User: How does this antibody Fv sit on its target, the HRDC domain of the chicken RecQ-like DNA helicase BLM?

Target: EEMVKKCLGELTDTCKTLGKIFDVHYFNIFSTSTLKKIAETLSSDAEVLLQIDGVTEDKLEKYGAEIIKVMDKYSEWTTPE

Starting design: VH: QVQLVQSGAEVKKPGASVKVSCKASGYTFTSFEMHWVRQAPGQGLEWMGYIDPKDGFTKYNEKFRGKATMTSDTSASTAYMELSSLRSDDTAVYYCARDSEDGFGLAYWGQGTTVTVSS VL: DIVMTQSPSTLSASVGDRVTITCKASQDIEKLLAWYQQKPGKAPKLLISDGTKLVSGVPSRFSGSGSGTEFTLTISSLQPDDFATYFCQQGYGYPSTFGQGTKLEIK

The predicted pose of the binder on its target:
């Protein structure tokens, strides 16, 4: 939905920032297809994210704190009724 | 439609400078990197660097550090590359290219700008 | 710098042939590799992103495979429009680098 699209945009911006810090292009952080899958979970749970192809323990250790900060915003806004 | 239109061919003498423009249309200019690639006559492709128009960040191939300066004008949706202290071996076709939104690759290319440096 | 070595440098083939072009990276680049087609006087055209993803609008006879250090571009049944020079490019490390090119010629 629109929330997933906003989440993906913010994840992409986060990866661009991380790429500049680590001196790598942001696709090296997470690929576009991996970011789409992360956004679609609307979850900040590390165990959920590790199930996504392209999300490894090594990458979560390096970049996960910033990714989870983004996902925390979007997981809070999903409200079951 | 995404379109990148570059400025016209240039003939320069050694020691001069040239500024190549790349006008973008059909997409949000600040959402994508603009890369520059050169191709000397009869040669392969060589990546020169990119600019991120959103914040002006640049990353240069070290080979071109000090030779090339990449800038952009977001109000005109235009990227620029200036080459200084031109030498004959700077003779090449220079391309601007926008990165892909769906995986690594340069998805859209300008038509190329031929820069000829001769005495 | 990450060196991208293409093989062969020149390939002669006939219409209808299955052709393969290989690109070898000097270190592991994951899947951060693109394939391009370039015809004389024209800008390169992106064919394959991320090693294996066929770009929209590119004929399905083109396919990419590989990861890590070795990548292959395959044309399953060569057409007259396919005679061109092909380049790979890695996006894993800075500077981004291209292979030297493979010229595909009509036999």
């Amino acid at each position: 939905e629109e929330m997933v699209k906003k989440c993906l945009g913010e994840l992409t911006d986060t990866c661009k920032t991380l790429g500049k810090i680590f001196d790598v292009h942001y696709f090296n952080i997470f690929s576009t297809s991996t970011l789409k899958k992360i956004a679609e979970t609307l979850s900040s749970d590390a165990e959920v994210l590790l199930q996504i192809d392209g999300v490894t323990e090594d990458k979560l250790e390096k970049y996960g704190a910033e990714i989870i900060k983004v996902m925390d915003k979007y997981s809070e806004w999903t409200t079951p009724e | 439609q995404v379109q990148l239109v570059q400025s016209g061919a240039e003939v320069k003498k050694p020691g001069a400078s040239v500024k190549v423009s790349c006008k973008a249309s059909g997409y949000t200019f600040t959402s994508f990197e603009m890369h520059w690639v050169r191709q000397a006559p009869g040669q392969g492709l060589e990546w020169m660097g990119y600019i991120d128009p959103k914040d002006g960040f640049t990353k240069y191939n070290e080979k071109f550090r000090g030779k090339a300066t990449m800038t952009s004008d977001t109000s005109a949706s235009t990227a620029y590359m200036e080459l200084s202290s031109l030498r004959s071996d700077d003779t090449a076709v220079y391309y601007c290219a926008r990165d892909s939104e769906d995986g690594f690759g340069l998805a859209y290319w300008g038509q190329g700008t031929t820069v000829t440096v001769s005495s | 710098d990450i060196v991208m070595t293409q093989s062969p440098s020149t390939l002669s083939a006939s219409v209808g042939d299955r052709v393969t072009i290989t690109c070898k990276a000097s270190q592991d680049i994951e899947k951060l590799l693109a394939w391009y087609q370039q015809k004389p006087g024209k800008a390169p055209k992106l064919l394959i992103s991320d090693g294996t993803k066929l770009v929209s609008g590119v004929p399905s006879r083109f396919s990419g495979s590989g990861s890590g250090t070795e990548f292959t571009l395959t044309i399953s049944s060569l057409q007259p429009d396919d005679f061109a020079t092909y380049f790979c490019q890695q996006g894993y490390g800075y500077p981004s680098t291209f292979g030297q090119g493979t010229k595909l010629e009509i036999k």

Advisor: Every structure and outcome here is a model prediction, not an experimental result. Binder residues carry HC (heavy chain) or LC (light chain), unprefixed residues are the target's, and numbering is sequential along each chain.

CDR-H2 supplies complementary charges: HC D52 and HC D55 pair with K20, HC K54 with D13, and HC K59 with D23. HC F57 also rests against K20. HC E33 hydrogen-bonds to H25, and HC F104 meets F27. LC L32, LC Y92 and LC Y94 cover much of the stretch from D23 to N28, while LC E30 forms a salt bridge with target K59.

User: For the first trial, say whether LC E30Q raises binding.

Advisor: It doesn't; it lowers predicted binding. The neutral glutamine in CDR-L1 only grazes target K59, so the lost charge pairing is the likely cost. The start remains the working design.

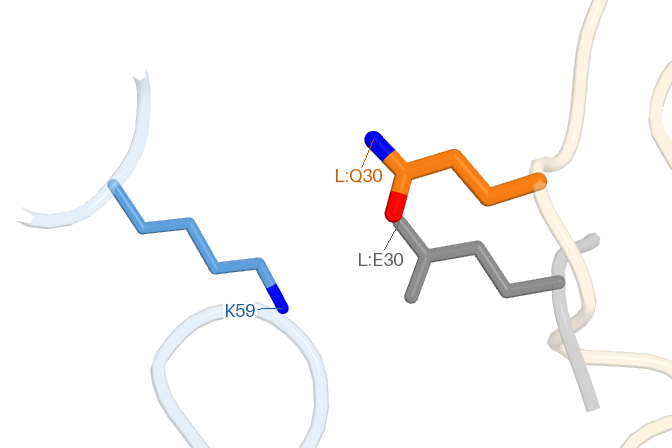
LC E30Q beside target K59, with the old side chain gray, the new one orange and the target's residues blue. Throughout, dashed lines are the polar contacts of just the one model drawn; the text follows the consensus of the predictions, so the two can differ.

User: Is the variant with HC K54E and HC G103I predicted to bind more strongly?

Advisor: No, it is predicted to bind far more weakly, with no reliable bound arrangement. An acid replaces the lysine paired with D13, inviting repulsion, and a branched side chain replaces a CDR-H3 glycine near F27 and T32. Either could be responsible, and neither is kept.

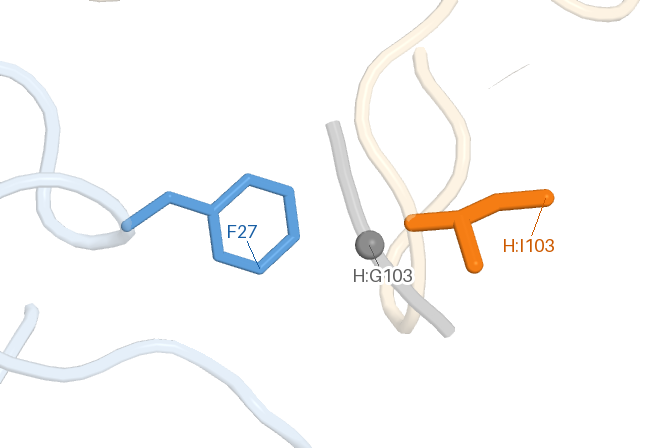
HC G103I beside target F27.

User: Does HC E33Y weaken or strengthen binding?

Advisor: It strengthens predicted binding and enters the working design. This CDR-H1 position gives up its hydrogen bond to H25, but the ring lies against K16, H25 and Y26, and that broader coverage probably explains the gain. HC D99 now hydrogen-bonds to H25, although LC E30 loses its salt bridge.

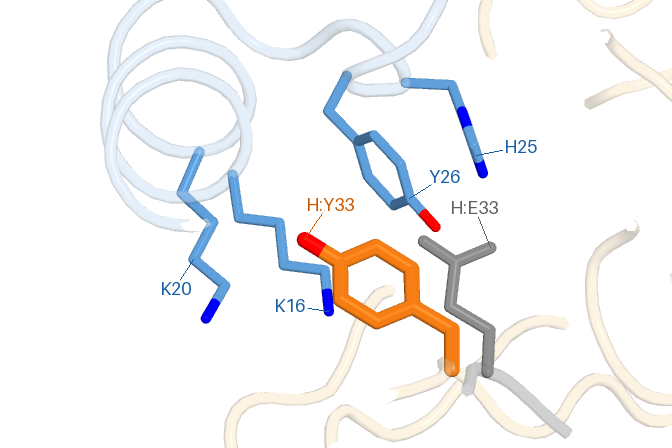
HC E33Y among target K16, K20, H25 and Y26.

User: Rate HC F57Y as a modification.

Advisor: Neutral, most likely, by prediction. Either ring rests on K20, and the added hydroxyl finds no target partner. CDR-H3 picks up contacts with F27 and T32 without evident benefit, so HC F57 stays.

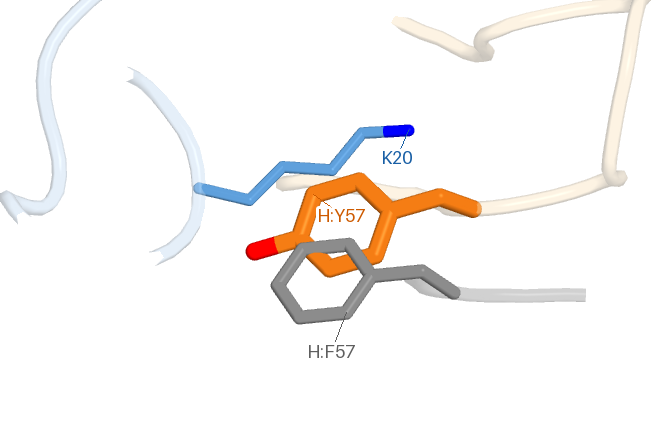
HC F57Y beside target K20.

User: Is it true, as my colleague thinks, that HC Y33T with HC F57V binds more poorly than the working design?

Advisor: Yes, predicted binding is far weaker, and no dependable placement emerges. Small branched residues replace both the ring against K16, H25 and Y26 and the ring against K20, plausibly removing too much packing surface. Both edits are dropped.

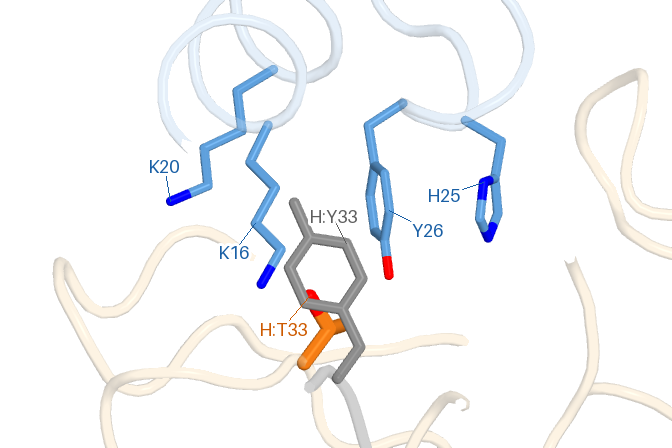
HC Y33T among target K16, K20, H25 and Y26.

User: Say whether HC Y33E with HC D102E raises binding.

Advisor: It doesn't; computed binding falls. HC E33 recovers its hydrogen bond to H25 but abandons K16 and Y26. HC D102 only skims T32, S33 and K36, and the longer glutamate holds no stable contact. The result fits the earlier preference for tyrosine, though both edits may contribute, and neither is kept.

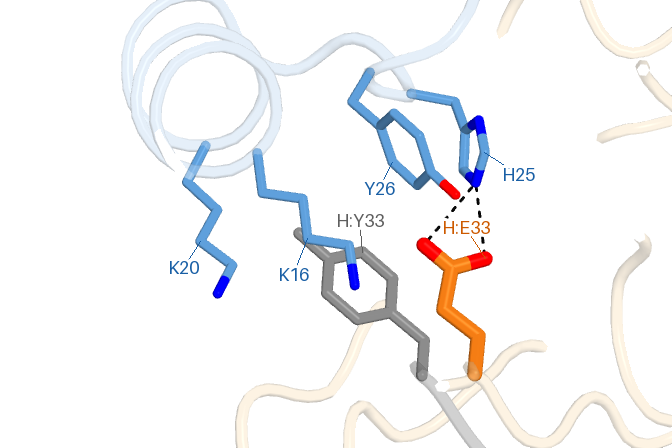
HC Y33E among target K16, K20, H25 and Y26.

User: Is HC Y33M with LC Y92T predicted to bind more strongly?

Advisor: No, it appears weaker in the prediction and is set aside. Methionine reaches K16 and Y26 but misses H25. In CDR-L3, threonine preserves both the packing and the backbone hydrogen bond with N28. That points toward the lost HC ring without clearing the LC edit.

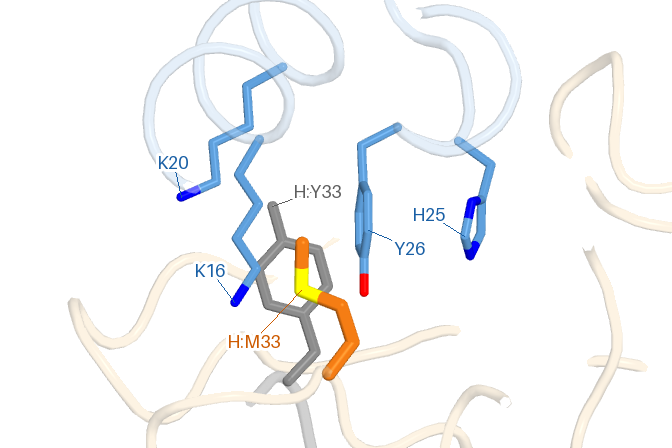
HC Y33M among target K16, K20, H25 and Y26.

User: Does HC K59Q weaken or strengthen binding?

Advisor: It weakens modelled binding. The salt bridge to D23 becomes a hydrogen bond, and HC K54 loses its pairing with D13. The target's loop aspartate seems to prefer a positive partner, so lysine stays.

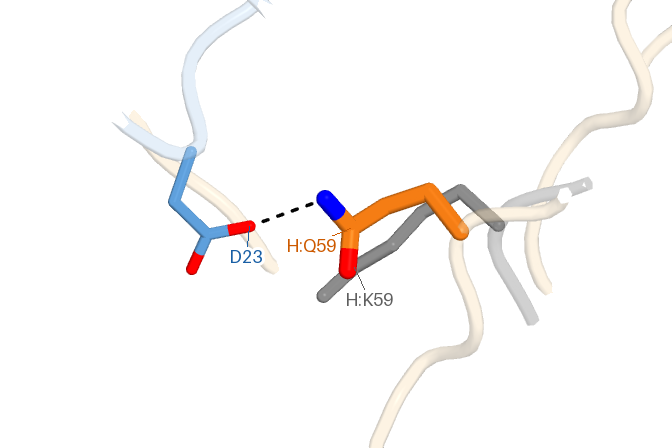
HC K59Q beside target D23.

User: Rate HC Y33V.

Advisor: Most likely harmful to predicted binding. Valine touches Y26 but neither K16 nor H25, and HC D99 loses its hydrogen bond to H25. Hydrophobicity without the ring's reach appears insufficient, and tyrosine remains.

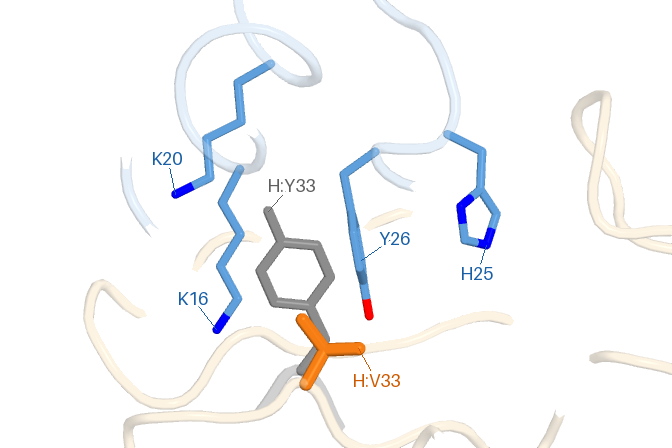
HC Y33V among target K16, K20, H25 and Y26.

User: My colleague thinks HC K59H binds more poorly than the working design. Is that so?

Advisor: Yes, the prediction agrees. Histidine, shorter and mostly neutral, hydrogen-bonds to D23 where lysine forms a salt bridge. As with glutamine, polarity seems a poor substitute for charge, and the edit is discarded.

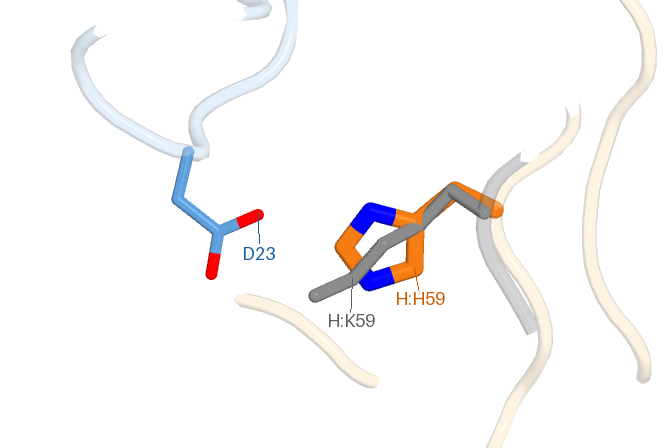
HC K59H beside target D23.

User: Say whether HC G103Y with HC F104W raises binding.

Advisor: It does in the prediction, and both join the working design. Beforehand, the glycine only brushes F27 and T32, and the phenylalanine hardly reaches F27. Now HC Y103 packs against and hydrogen-bonds to S33, while HC W104 spans H25 and F27. HC E101 and HC D102 also gain salt bridges to K36. The larger rings may seat CDR-H3 better, but this trial cannot divide the credit.

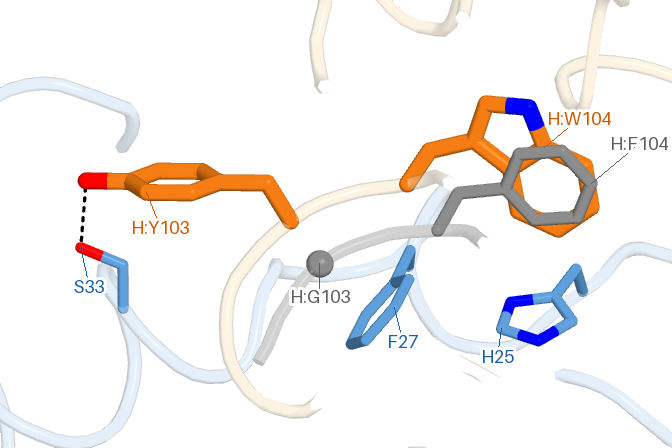
HC G103Y and HC F104W with target H25, F27 and S33.

User: Is HC Y103Q with LC E30D predicted to bind more strongly?

Advisor: No, it is expected to bind far more weakly. Glutamine loses the tyrosine's hold on S33, and neighbouring CDR-H3 contacts with H25, T32 and K36 disappear. LC E30 pairs with target K59 again in the working design, but aspartate seems too short to do so. Either loss could matter, and neither edit is kept.

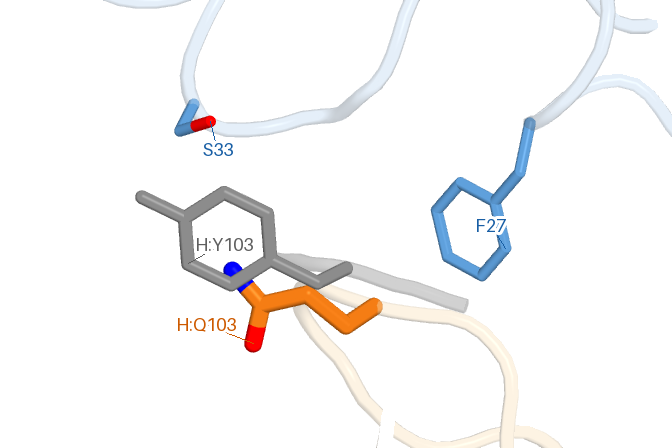
HC Y103Q beside target F27 and S33.

User: Does HC W104F with LC E30D weaken or strengthen binding?

Advisor: The pair weakens predicted binding and is dropped. Phenylalanine loses H25 and scarcely meets F27, LC L32 also leaves F27, and aspartate again fails to pair with target K59. Both side chains plausibly lack reach, though their effects are not separated.

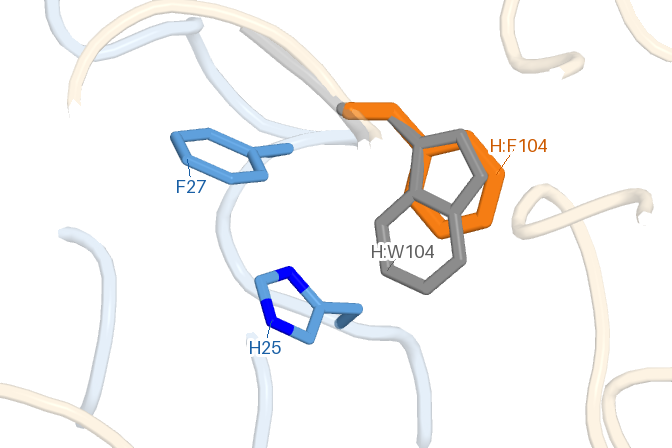
HC W104F beside target H25 and F27.

User: Rate HC F57Y together with HC D102W.

Advisor: Most likely beneficial to predicted binding, and both are carried forward. HC W102 keeps the backbone hydrogen bonds to T32 and S33, trading a salt bridge with K36 for packing across all three. HC E101 also loses its bridge to K36, while LC Y94 gains a hydrogen bond to the V24 backbone. HC Y57 rests on K20 as phenylalanine does. Its earlier neutral result suggests tryptophan matters more, though that comparison uses a different background.

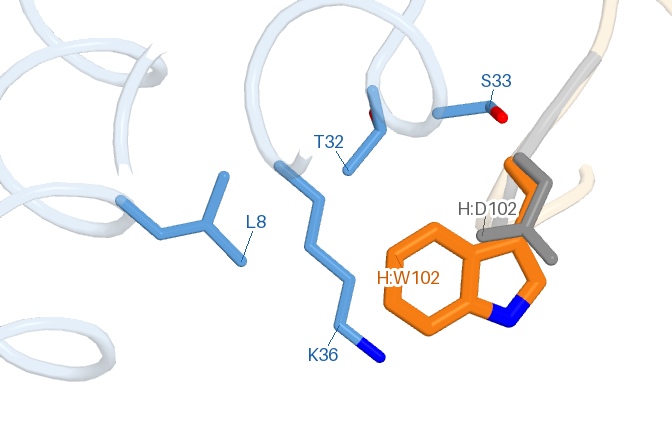
HC D102W with target L8, T32, S33 and K36.

User: Does HC W102D with HC W104F bind more poorly than the working design, as my colleague believes?

Advisor: Yes, computed binding is weaker, so both tryptophans stay. The salt bridges to K36 return and the backbone bonds to T32 and S33 persist, but the ring's packing there is gone. HC F104 meets F27 without H25. Charge pairing apparently cannot repay the combined loss of surface.

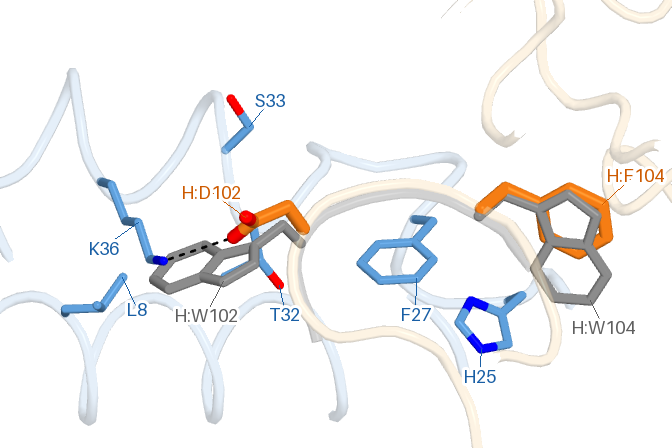
HC W102D and HC W104F with target L8, H25, F27, T32, S33 and K36.

User: Say whether HC W102E with HC W104F raises binding.

Advisor: It doesn't; it lowers predicted binding. Glutamate keeps the backbone bonds and pairs with K36 but lacks tryptophan's packing, and phenylalanine again misses H25. A longer acid does not rescue the combination, and the working design is unchanged.

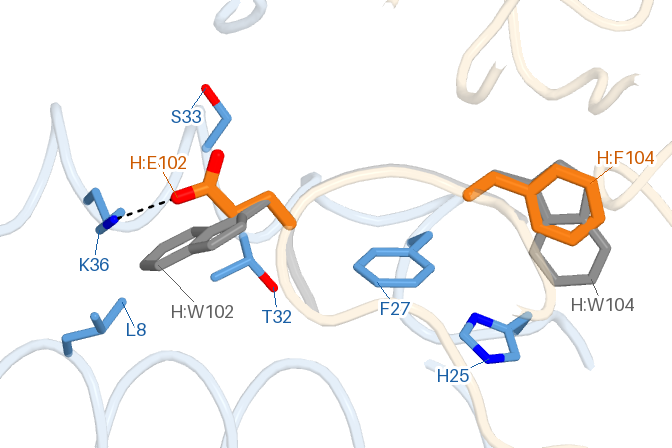
HC W102E and HC W104F with target L8, H25, F27, T32, S33 and K36.

User: Which design is best overall, and what does this target want?

Advisor: The best carries HC E33Y, HC F57Y, HC D102W, HC G103Y and HC F104W. It is predicted to bind far better than the start, with a confidently modelled interface.

Final design: VH: QVQLVQSGAEVKKPGASVKVSCKASGYTFTSFYMHWVRQAPGQGLEWMGYIDPKDGYTKYNEKFRGKATMTSDTSASTAYMELSSLRSDDTAVYYCARDSEWYWGLAYWGQGTTVTVSS VL: DIVMTQSPSTLSASVGDRVTITCKASQDIEKLLAWYQQKPGKAPKLLISDGTKLVSGVPSRFSGSGSGTEFTLTISSLQPDDFATYFCQQGYGYPSTFGQGTKLEIK

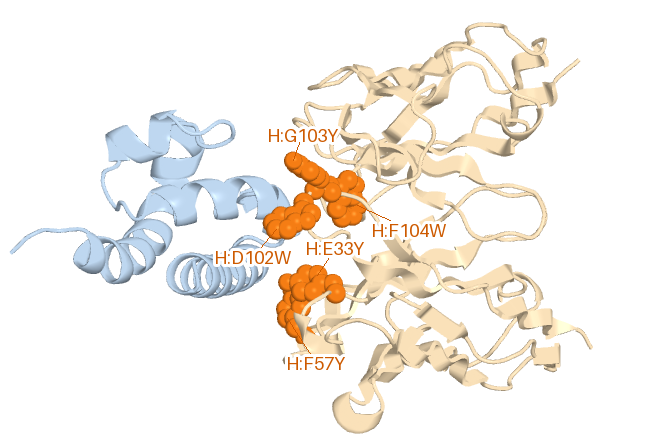
The final complex, with the target pale blue, the binder pale orange and side chains that differ from the start as orange spheres.

The predictions favor broad aromatic contact: HC Y33 across K16, H25 and Y26, and HC W102, HC Y103 and HC W104 together over H25, F27, T32, S33 and K36. At HC 57, either phenylalanine or tyrosine suits K20.

Around those rings, they favor charged partners, most directly HC K59 for D23 and LC E30 for target K59. The best design also retains HC K54 against D13, HC D52 and HC D55 against K20, and the packing of LC L32, LC Y92 and LC Y94.

They disfavor small or non-aromatic residues at HC 33 and neutral replacements at HC 59 or LC 30. Shrinking the CDR-H3 rings, shortening LC E30 and reversing the charge of HC K54 also look unfavorable, though that evidence comes only from paired edits.